Biochemist: The target is a Paracoccaceae xanthine and CO dehydrogenases maturation factor of the XdhC/CoxF family.

Target sequence: MVVFGEGPEADGFAMLAAAAGYPVARPDRARPEEIDPRSAVVLFFHDHERELDILTAALDSDAFWIGAQGSRTAHARRCEGLQDRGVAKPAIDRVRGPIGLIPGTRDPRVLSISVLAEIIEAAR

Starting nanobody, numbered sequentially along the chain: QVQLQESGGGLVQAGGSLRLSCAASRSISSFKFINWYRQPPGMQRELVATIARRNRAYYADSVKGRFTISRDRARNTVYLQMNSLKPEDTGVYYCNAIRYLGGGSSAESYWGQGTQVTVSS

In silico complex, binder last:
Amino acid sequence: MVVFGEGPEADGFAMLAAAAGYPVARPDRARPEEIDPRSAVVLFFHDHERELDILTAALDSDAFWIGAQGSRTAHARRCEGLQDRGVAKPAIDRVRGPIGLIPGTRDPRVLSISVLAEIIEAAR
Amino acid sequence: QVQLQESGGGLVQAGGSLRLSCAASRSISSFKFINWYRQPPGMQRELVATIARRNRAYYADSVKGRFTISRDRARNTVYLQMNSLKPEDTGVYYCNAIRYLGGGSSAESYWGQGTQVTVSS
Repeated sequence: MVVFGEGPEADGFAMLAAAAGYPVARPDRARPEEIDPRSAVVLFFHDHERELDILTAALDSDAFWIGAQGSRTAHARRCEGLQDRGVAKPAIDRVRGPIGLIPGTRDPRVLSISVLAEIIEAAR
Repeated sequence: QVQLQESGGGLVQAGGSLRLSCAASRSISSFKFINWYRQPPGMQRELVATIARRNRAYYADSVKGRFTISRDRARNTVYLQMNSLKPEDTGVYYCNAIRYLGGGSSAESYWGQGTQVTVSS
């Protein structure tokens, strides 16, 4: 797992994934050369510009799953931001959002389980 | 600034192949994305393929499996190999390069002049 972001959502997800036995990295920026096909990239960011920089770099990788926390409206804004940066629609479509199998949760613990389950399902 | 020049267009029978080239006047290594677009007669320009800086490629659904985007860094050139061409592939093909500086900067977008591809039935 490659986890980006700060705060209880990012911290809770990273702890849960590590406890389940997954390797977890929490870099300050996306390094596509270090992201392999067995990697899932997940963003728990509130900073719109930093999030888009990370996503643009991650889209230059072979990660099996790329997703970012946010409402459907936040995801639409994110896709517009990627488009404004010149990211082509087939690449933008690779970014998952909203993430998690359990919709509409504000509880970081539920969100962490919901997102981890989605990633495990995609890895099958 | 960078100038892009497309070449390799022409008339080809359906089922045939063409390879388009996009030559850049400066190094292409700094561009985040290099794209091929096409404009069919009487229609809006549409994305065909994109190649990211580390060569991850993406394709429009209509061309997947038939077209391949690639680059030659030493020649500062990006290619579009078009196989199994159909009359629907007819249009003007444009090369487009995207430079993004990060940190909230707007992307810089550079366009070529276009090359005509005509696929006869």

Every structure and every verdict on binding here comes from prediction, not measurement.

Is A52S predicted to make the nanobody bind more tightly or more loosely? Its Ala52, in CDR2, rests against the target's Asp60.

Structural biologist: More loosely, by prediction, so alanine stays. No reliable pose emerges for the variant. A hydroxyl may be awkward to bury where the methyl group sat.

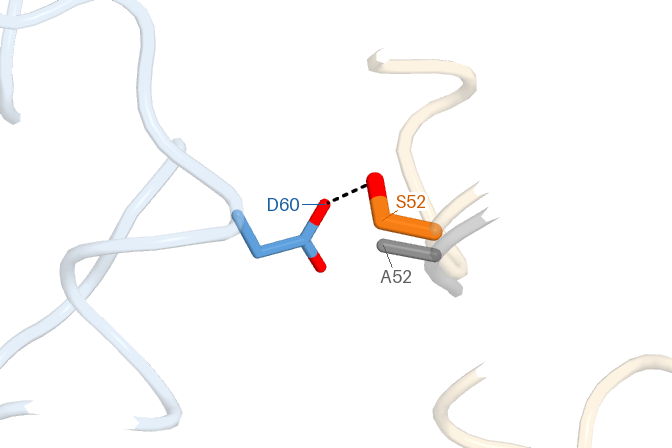
A52S beside the target's Asp60, with the old side chain gray, the new one orange and target residues blue. Each close-up shows one of several predicted models, with close polar atoms joined by dashes; the discussion ignores those that don't recur across predictions.

Biochemist: Does R54K improve predicted recognition? Arg54, in CDR2, lies against the target's Pro32, Glu33 and Asp60, and its backbone hydrogen-bonds to Asp60.

Structural biologist: No, predicted recognition worsens, and Arg54 stays. The variant cannot be placed with confidence. Lysine keeps the charge, so arginine's reach or its flat guanidinium group may be what matters.

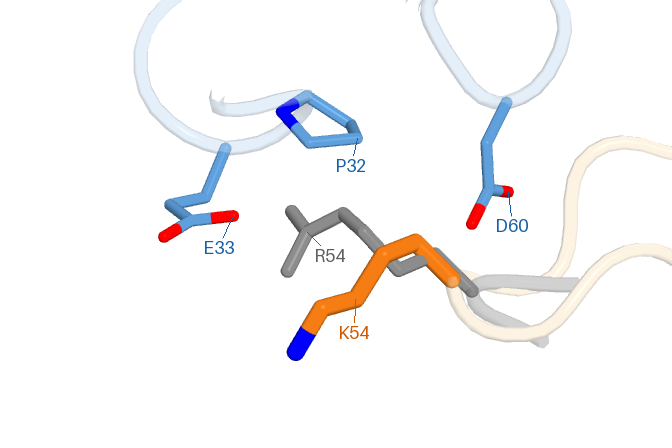
R54K with the target's Pro32, Glu33 and Asp60.

Biochemist: How does F33D change computed affinity? Phe33, in CDR1, contacts the target's Thr56 and Val87.

Structural biologist: Predicted affinity falls sharply, and the edit is dropped. There is no dependable pose to inspect, but a small, charged side chain is probably a poor substitute for a ring covering nonpolar surface.

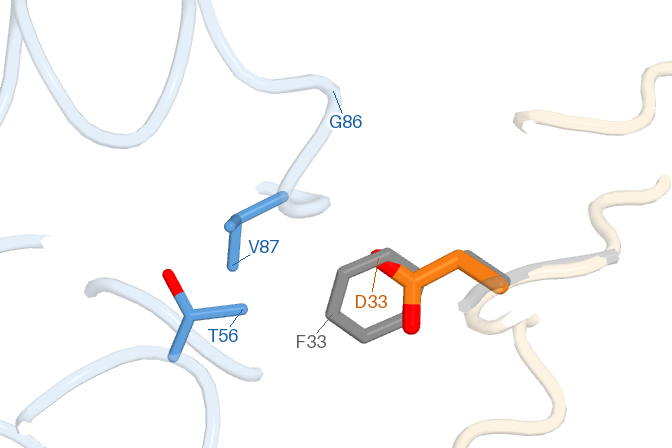
F33D laid onto the earlier design's pose, with the target's Thr56, Gly86 and Val87.

Biochemist: Is R56K expected to make a better or a worse binder? Arg56, in CDR2, touches the target's Asp60, forms a salt bridge with Asp62 and sits near the like-charged Arg94.

Structural biologist: A better one in the prediction, and it becomes the running best. Lysine keeps the same relationships, while contact with the target's Gly86 passes from the binder's Ile98 to Phe33. The contacts do not clearly explain the gain.

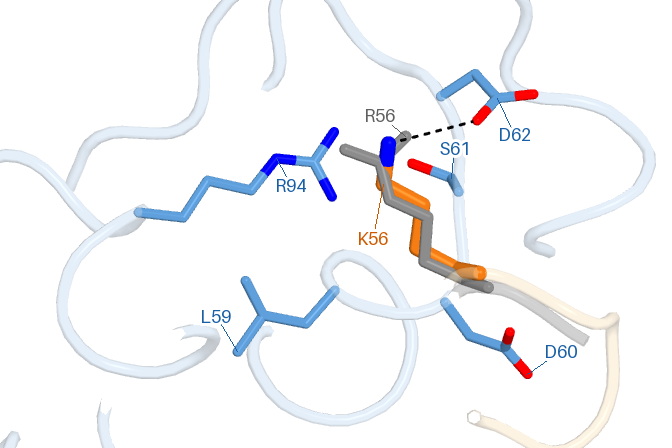
R56K with the target's Leu59, Asp60, Ser61, Asp62 and Arg94.

Biochemist: Is modelled binding tighter or looser with K32Q+G104S? Lys32, in CDR1, leans on the target's Thr56, and Gly104, in CDR3, has no consistent partner.

Structural biologist: Neither; predicted binding is about the same, so the running best stands. Gln32 loses Thr56, Ser104 only grazes the target's Glu49 and Arg85, and the Gly86 contact returns to the binder's Ile98. Both edits may matter little, or their effects may cancel.

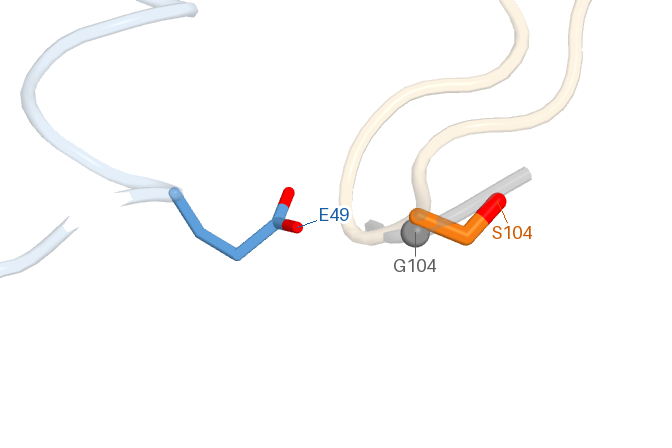
G104S with the target's Glu49.

Biochemist: Does F33M improve predicted recognition? In the running best, Phe33 meets the target's Thr56, Gly86 and Val87.

Structural biologist: No, modelled recognition is far worse, and Phe33 stays. No trustworthy pose results. Methionine is also hydrophobic, which suggests that this patch needs something more, perhaps a flat, rigid ring.

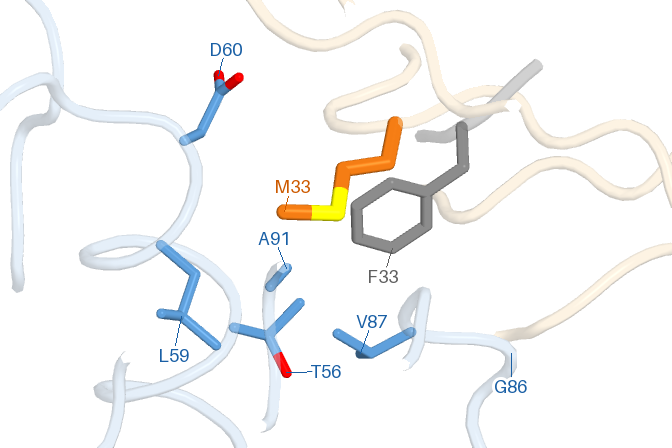
F33M with the target's Thr56, Leu59, Asp60, Gly86, Val87 and Ala91.

Biochemist: What does K32R do to predicted affinity, given that the binder's Lys32 touches the target's Thr56?

Structural biologist: It is expected to leave it about unchanged, and is not carried forward. Arg32 still touches Thr56, and the binder's Lys56 picks up the target's Ser61. Either long, positive side chain seems to serve.

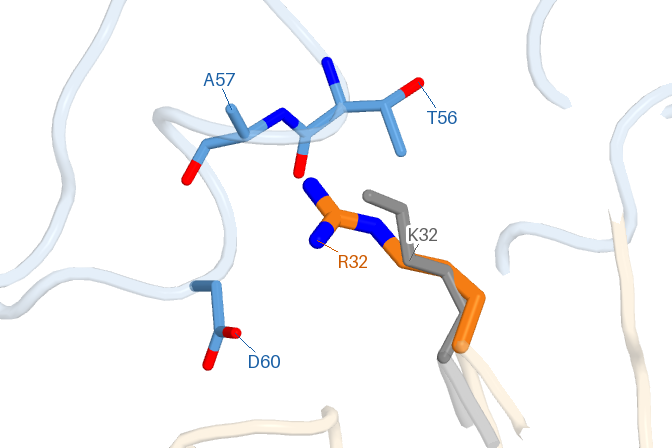
K32R with the target's Thr56, Ala57 and Asp60.

Biochemist: Is the binder predicted to be better or worse with F33V, which replaces the ring lying on the target's Thr56, Gly86 and Val87?

Structural biologist: Much worse, as computed, so the edit is discarded. The pose is uncertain, but short, branched valine probably cannot span the surface that phenylalanine covers.

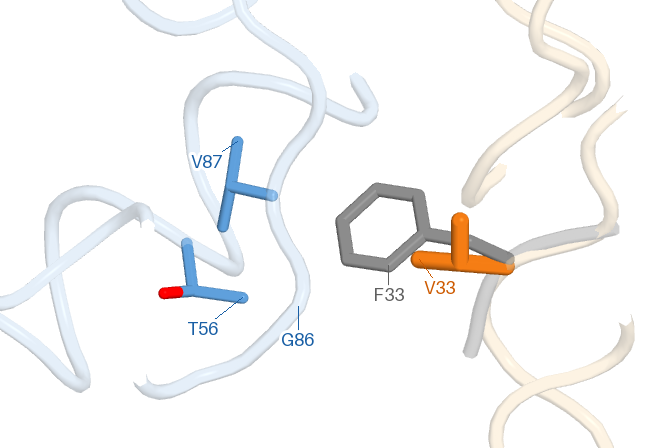
F33V laid onto the earlier design's pose, with the target's Thr56, Gly86 and Val87.

Biochemist: Does F33W, at that same contact with the target's Thr56, Gly86 and Val87, tighten or loosen modelled binding?

Structural biologist: Neither; it is predicted to bind about as well, and the running best keeps Phe33. Tryptophan holds the target's Val87 and reaches Ala91 in place of Thr56 and Gly86. Since aspartate, methionine and valine all fare badly, an aromatic ring looks like the requirement.

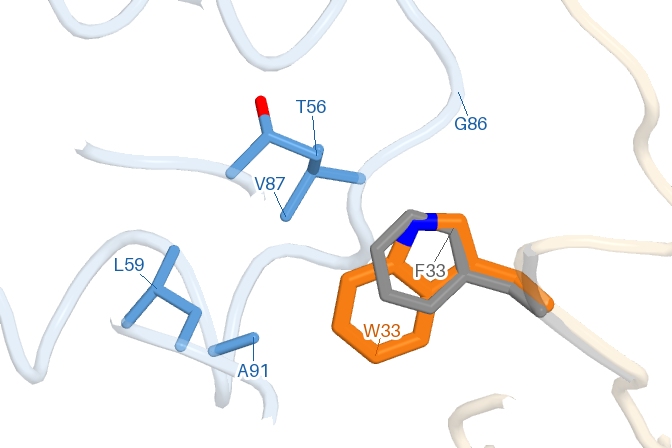
F33W with the target's Thr56, Leu59, Gly86, Val87 and Ala91.

Biochemist: Is F33W+Y100W expected to improve recognition? Phe33 has the contacts just described, and Tyr100, in CDR3, lies against the target's Arg85 and hydrogen-bonds to it.

Structural biologist: No, predicted recognition is essentially unaffected, and neither edit is kept. Trp33 contacts the target's Leu59, Val87 and Ala91. Trp100 contacts the target's Thr56 and Arg85, with a hydrogen bond to the Arg85 backbone. Tryptophan probably stands in for tyrosine because it too offers a ring and a donor.

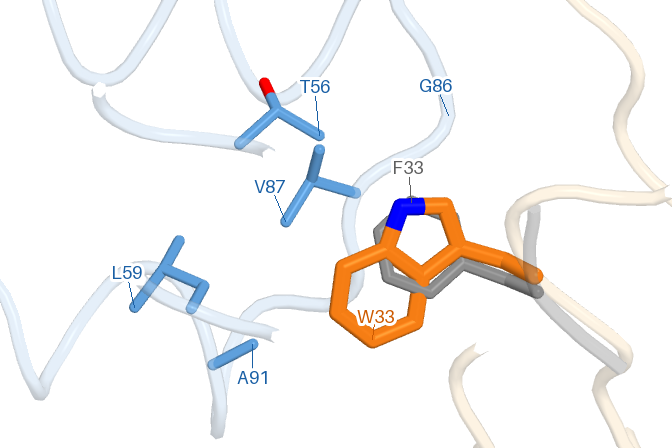
F33W in the paired variant, with the target's Thr56, Leu59, Gly86, Val87 and Ala91.

Biochemist: How does Y59L change computed affinity? The binder's Tyr59, in CDR2, only brushes the target's Pro90.

Structural biologist: It lowers predicted affinity, so Tyr59 stays. Leucine brushes Pro90 just as lightly, so the contacts offer no explanation. Tyrosine might instead support the nanobody's own structure.

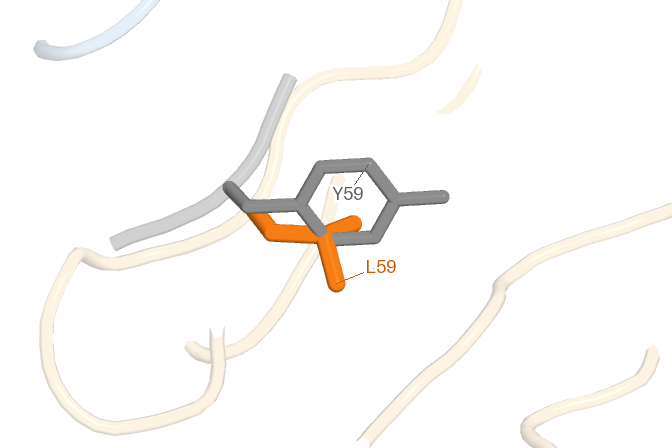
Y59L, with no target residue close enough to be drawn.

Biochemist: Is N55G+A107K expected to give a better or a worse binder? Asn55, in CDR2, makes marginal contact with the target's Asp60, and Ala107, in CDR3, sits against the target's Arg85.

Structural biologist: A better binder, by prediction, and both edits enter the running best. Gly55 remains marginal, while Lys107 lies along the target's Arg85 and Gly86. The longer side chain may add packing, and glycine may ease the CDR2 turn, but neither edit can be credited alone.

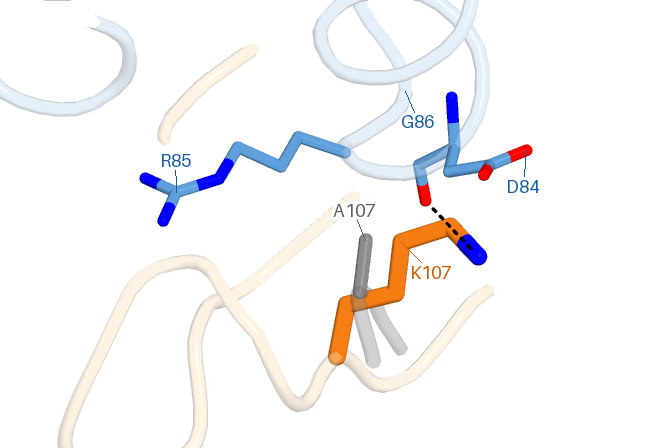
A107K with the target's Asp84, Arg85 and Gly86.

Biochemist: Is the K56G variant predicted to bind more tightly or more loosely? The binder's Lys56 touches the target's Asp60 and pairs with Asp62, close to Arg94.

Structural biologist: Far more loosely in the prediction, so Lys56 stays. No convincing pose is found. Glycine removes both packing and a positive charge beside these aspartates, and following Gly55 it may leave the loop too flexible.

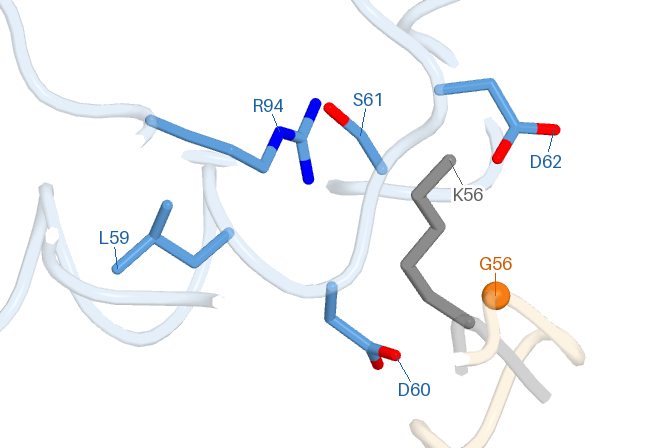
K56G with the target's Leu59, Asp60, Ser61, Asp62 and Arg94.

Biochemist: Does A52M improve modelled recognition? The binder's Ala52 still rests against the target's Asp60.

Structural biologist: Yes, predicted recognition improves, and this is the new running best. Met52 keeps Asp60 and reaches the target's Leu59, against which the binder's Tyr58 now also settles. Added hydrophobic packing probably outweighs what is lost: the salt bridge from Lys56 to the target's Asp62, and a contact from Tyr100 to the target's Thr56.

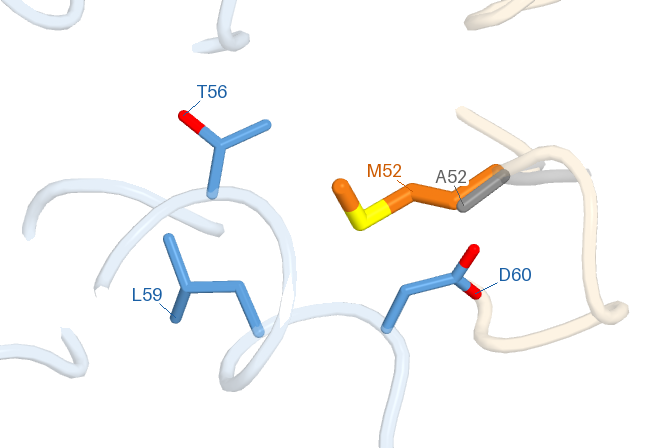
A52M with the target's Thr56, Leu59 and Asp60.

Biochemist: How does M52N affect predicted affinity, with the binder's Met52 lying on the target's Leu59 and Asp60?

Structural biologist: Computed affinity drops steeply, and methionine is retained. The variant has no reliable pose. A shorter, polar amide presumably cannot replace the nonpolar contact with Leu59.

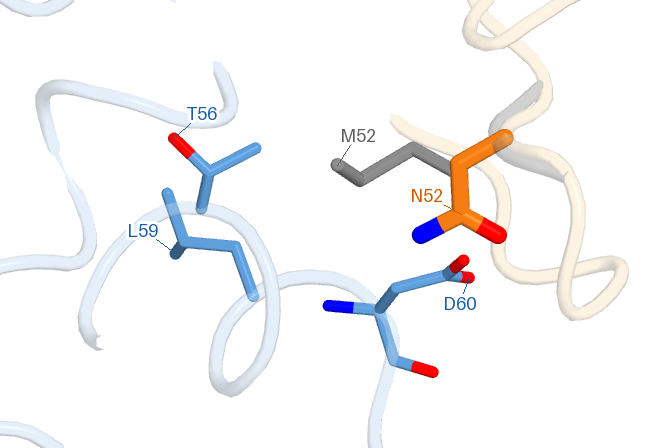
M52N laid onto the earlier design's pose, with the target's Thr56, Leu59 and Asp60.

Biochemist: Is the binder expected to be better or worse with Y100R? Its Tyr100 lies against the target's Arg85 and hydrogen-bonds to that residue's backbone.

Structural biologist: Worse, as modelled, so Tyr100 stays. Arg100 makes no lasting contact with the target, although the binder's Lys56 regains its salt bridge to Asp62. Losing the ring and bringing a positive charge near Arg85 are both plausible causes.

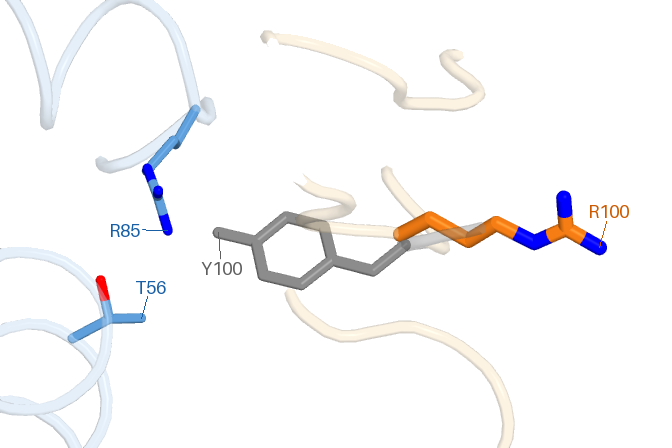
Y100R with the target's Thr56 and Arg85.

Biochemist: Does G55M+Y59G tighten or loosen computed binding? The binder's Gly55 and Tyr59 only skim the target's Asp60 and Pro90, respectively.

Structural biologist: Predicted binding is much looser, and both edits are dropped. The new residues skim the same partners. The binder's Tyr58 loses its packing against the target's Leu59, while Lys56 recovers the bridge to Asp62. A change in the shape of CDR2 could be responsible, which would fit Y59L, but the two edits cannot be separated.

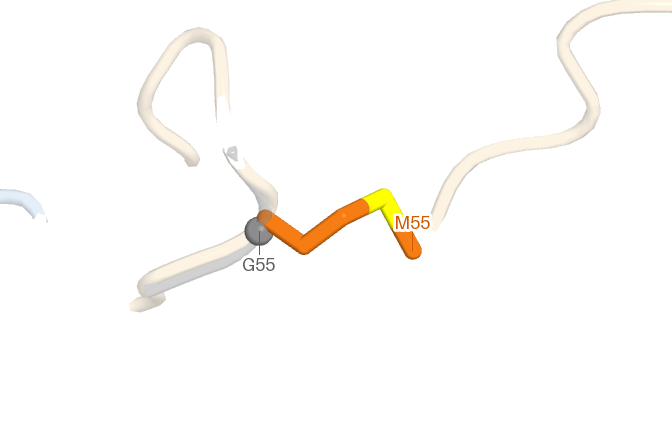
G55M, with no target residue close enough to be drawn.

Biochemist: Does M52S improve modelled recognition? It replaces the methionine that contacts the target's Leu59 and Asp60.

Structural biologist: No, predicted recognition worsens, and Met52 stays. Ser52 touches and hydrogen-bonds to Asp60 but no longer reaches Leu59. Its neighbours shift too: the binder's Phe33 trades the target's Thr56 and Gly86 for Leu59, and Lys32 picks up Thr56. The binder's Arg54 loses a salt bridge to the target's Glu33 while gaining a hydrogen bond to the Asp60 backbone. As with the other polar edits here, hydrogen bonding seems a poor exchange for nonpolar contact.

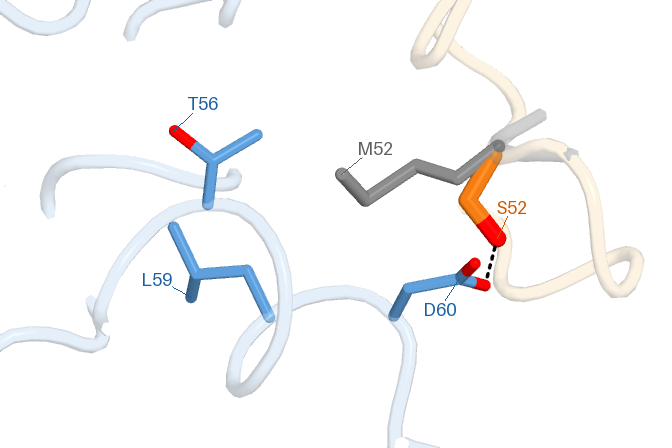
M52S with the target's Thr56, Leu59 and Asp60.

Biochemist: Which design is the best overall?

Structural biologist: The one carrying A52M+N55G+R56K+A107K. It is predicted to bind far better than the starting nanobody, with moderate confidence in the modelled interface.

Its sequence is: QVQLQESGGGLVQAGGSLRLSCAASRSISSFKFINWYRQPPGMQRELVATIMRRGKAYYADSVKGRFTISRDRARNTVYLQMNSLKPEDTGVYYCNAIRYLGGGSSKESYWGQGTQVTVSS

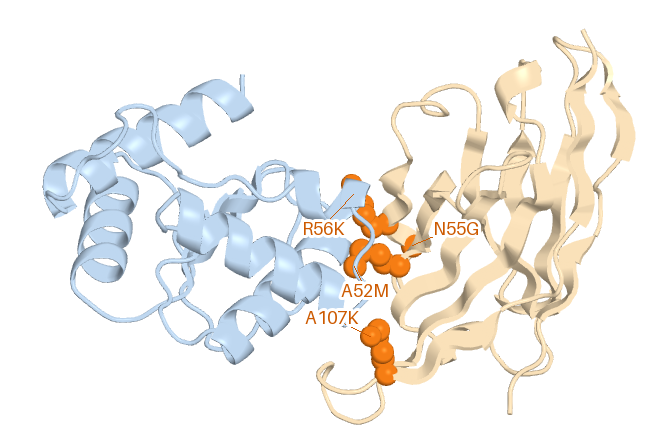
The whole final complex, with the target pale blue, the binder pale orange and the side chains that differ from the start as orange spheres.

Biochemist: What does this target want from a binder?

Structural biologist: The predictions favor a CDR2 gathered around the target's Leu59 and Asp60. At binder position 52 they favor a long, nonpolar side chain, methionine being the best tried. The backbones of the binder's Arg53 and Arg54 hydrogen-bond to Asp60, and Arg54 also pairs with the target's Glu33. Arginine is preferred to lysine at 54, but the reverse holds at 56, so charge alone is a poor guide. The binder's Tyr58 lies among the target's Leu59, Pro90, Ala91 and Arg94, and its Leu47 and Thr50 meet the target's Ala88, though no edit tests those three.

Outside CDR2, they favor an aromatic ring at binder position 33, over the target's Val87, and a ring with a hydrogen-bond donor at 100, against the target's Arg85. The binder's Lys107, which in the final model also hydrogen-bonds to the backbone of the target's Asp84, is favored in combination with Gly55. Binder positions 32 and 104 appear tolerant of the edits tried.

The predictions argue against nonaromatic residues at 33, small polar ones at 52, glycine at 56, arginine at 100, and replacing Tyr59, however slight its contact looks. Nor do they reward a salt bridge at any price: the variants that restore the one to the target's Asp62 while giving up packing elsewhere are predicted to bind less well.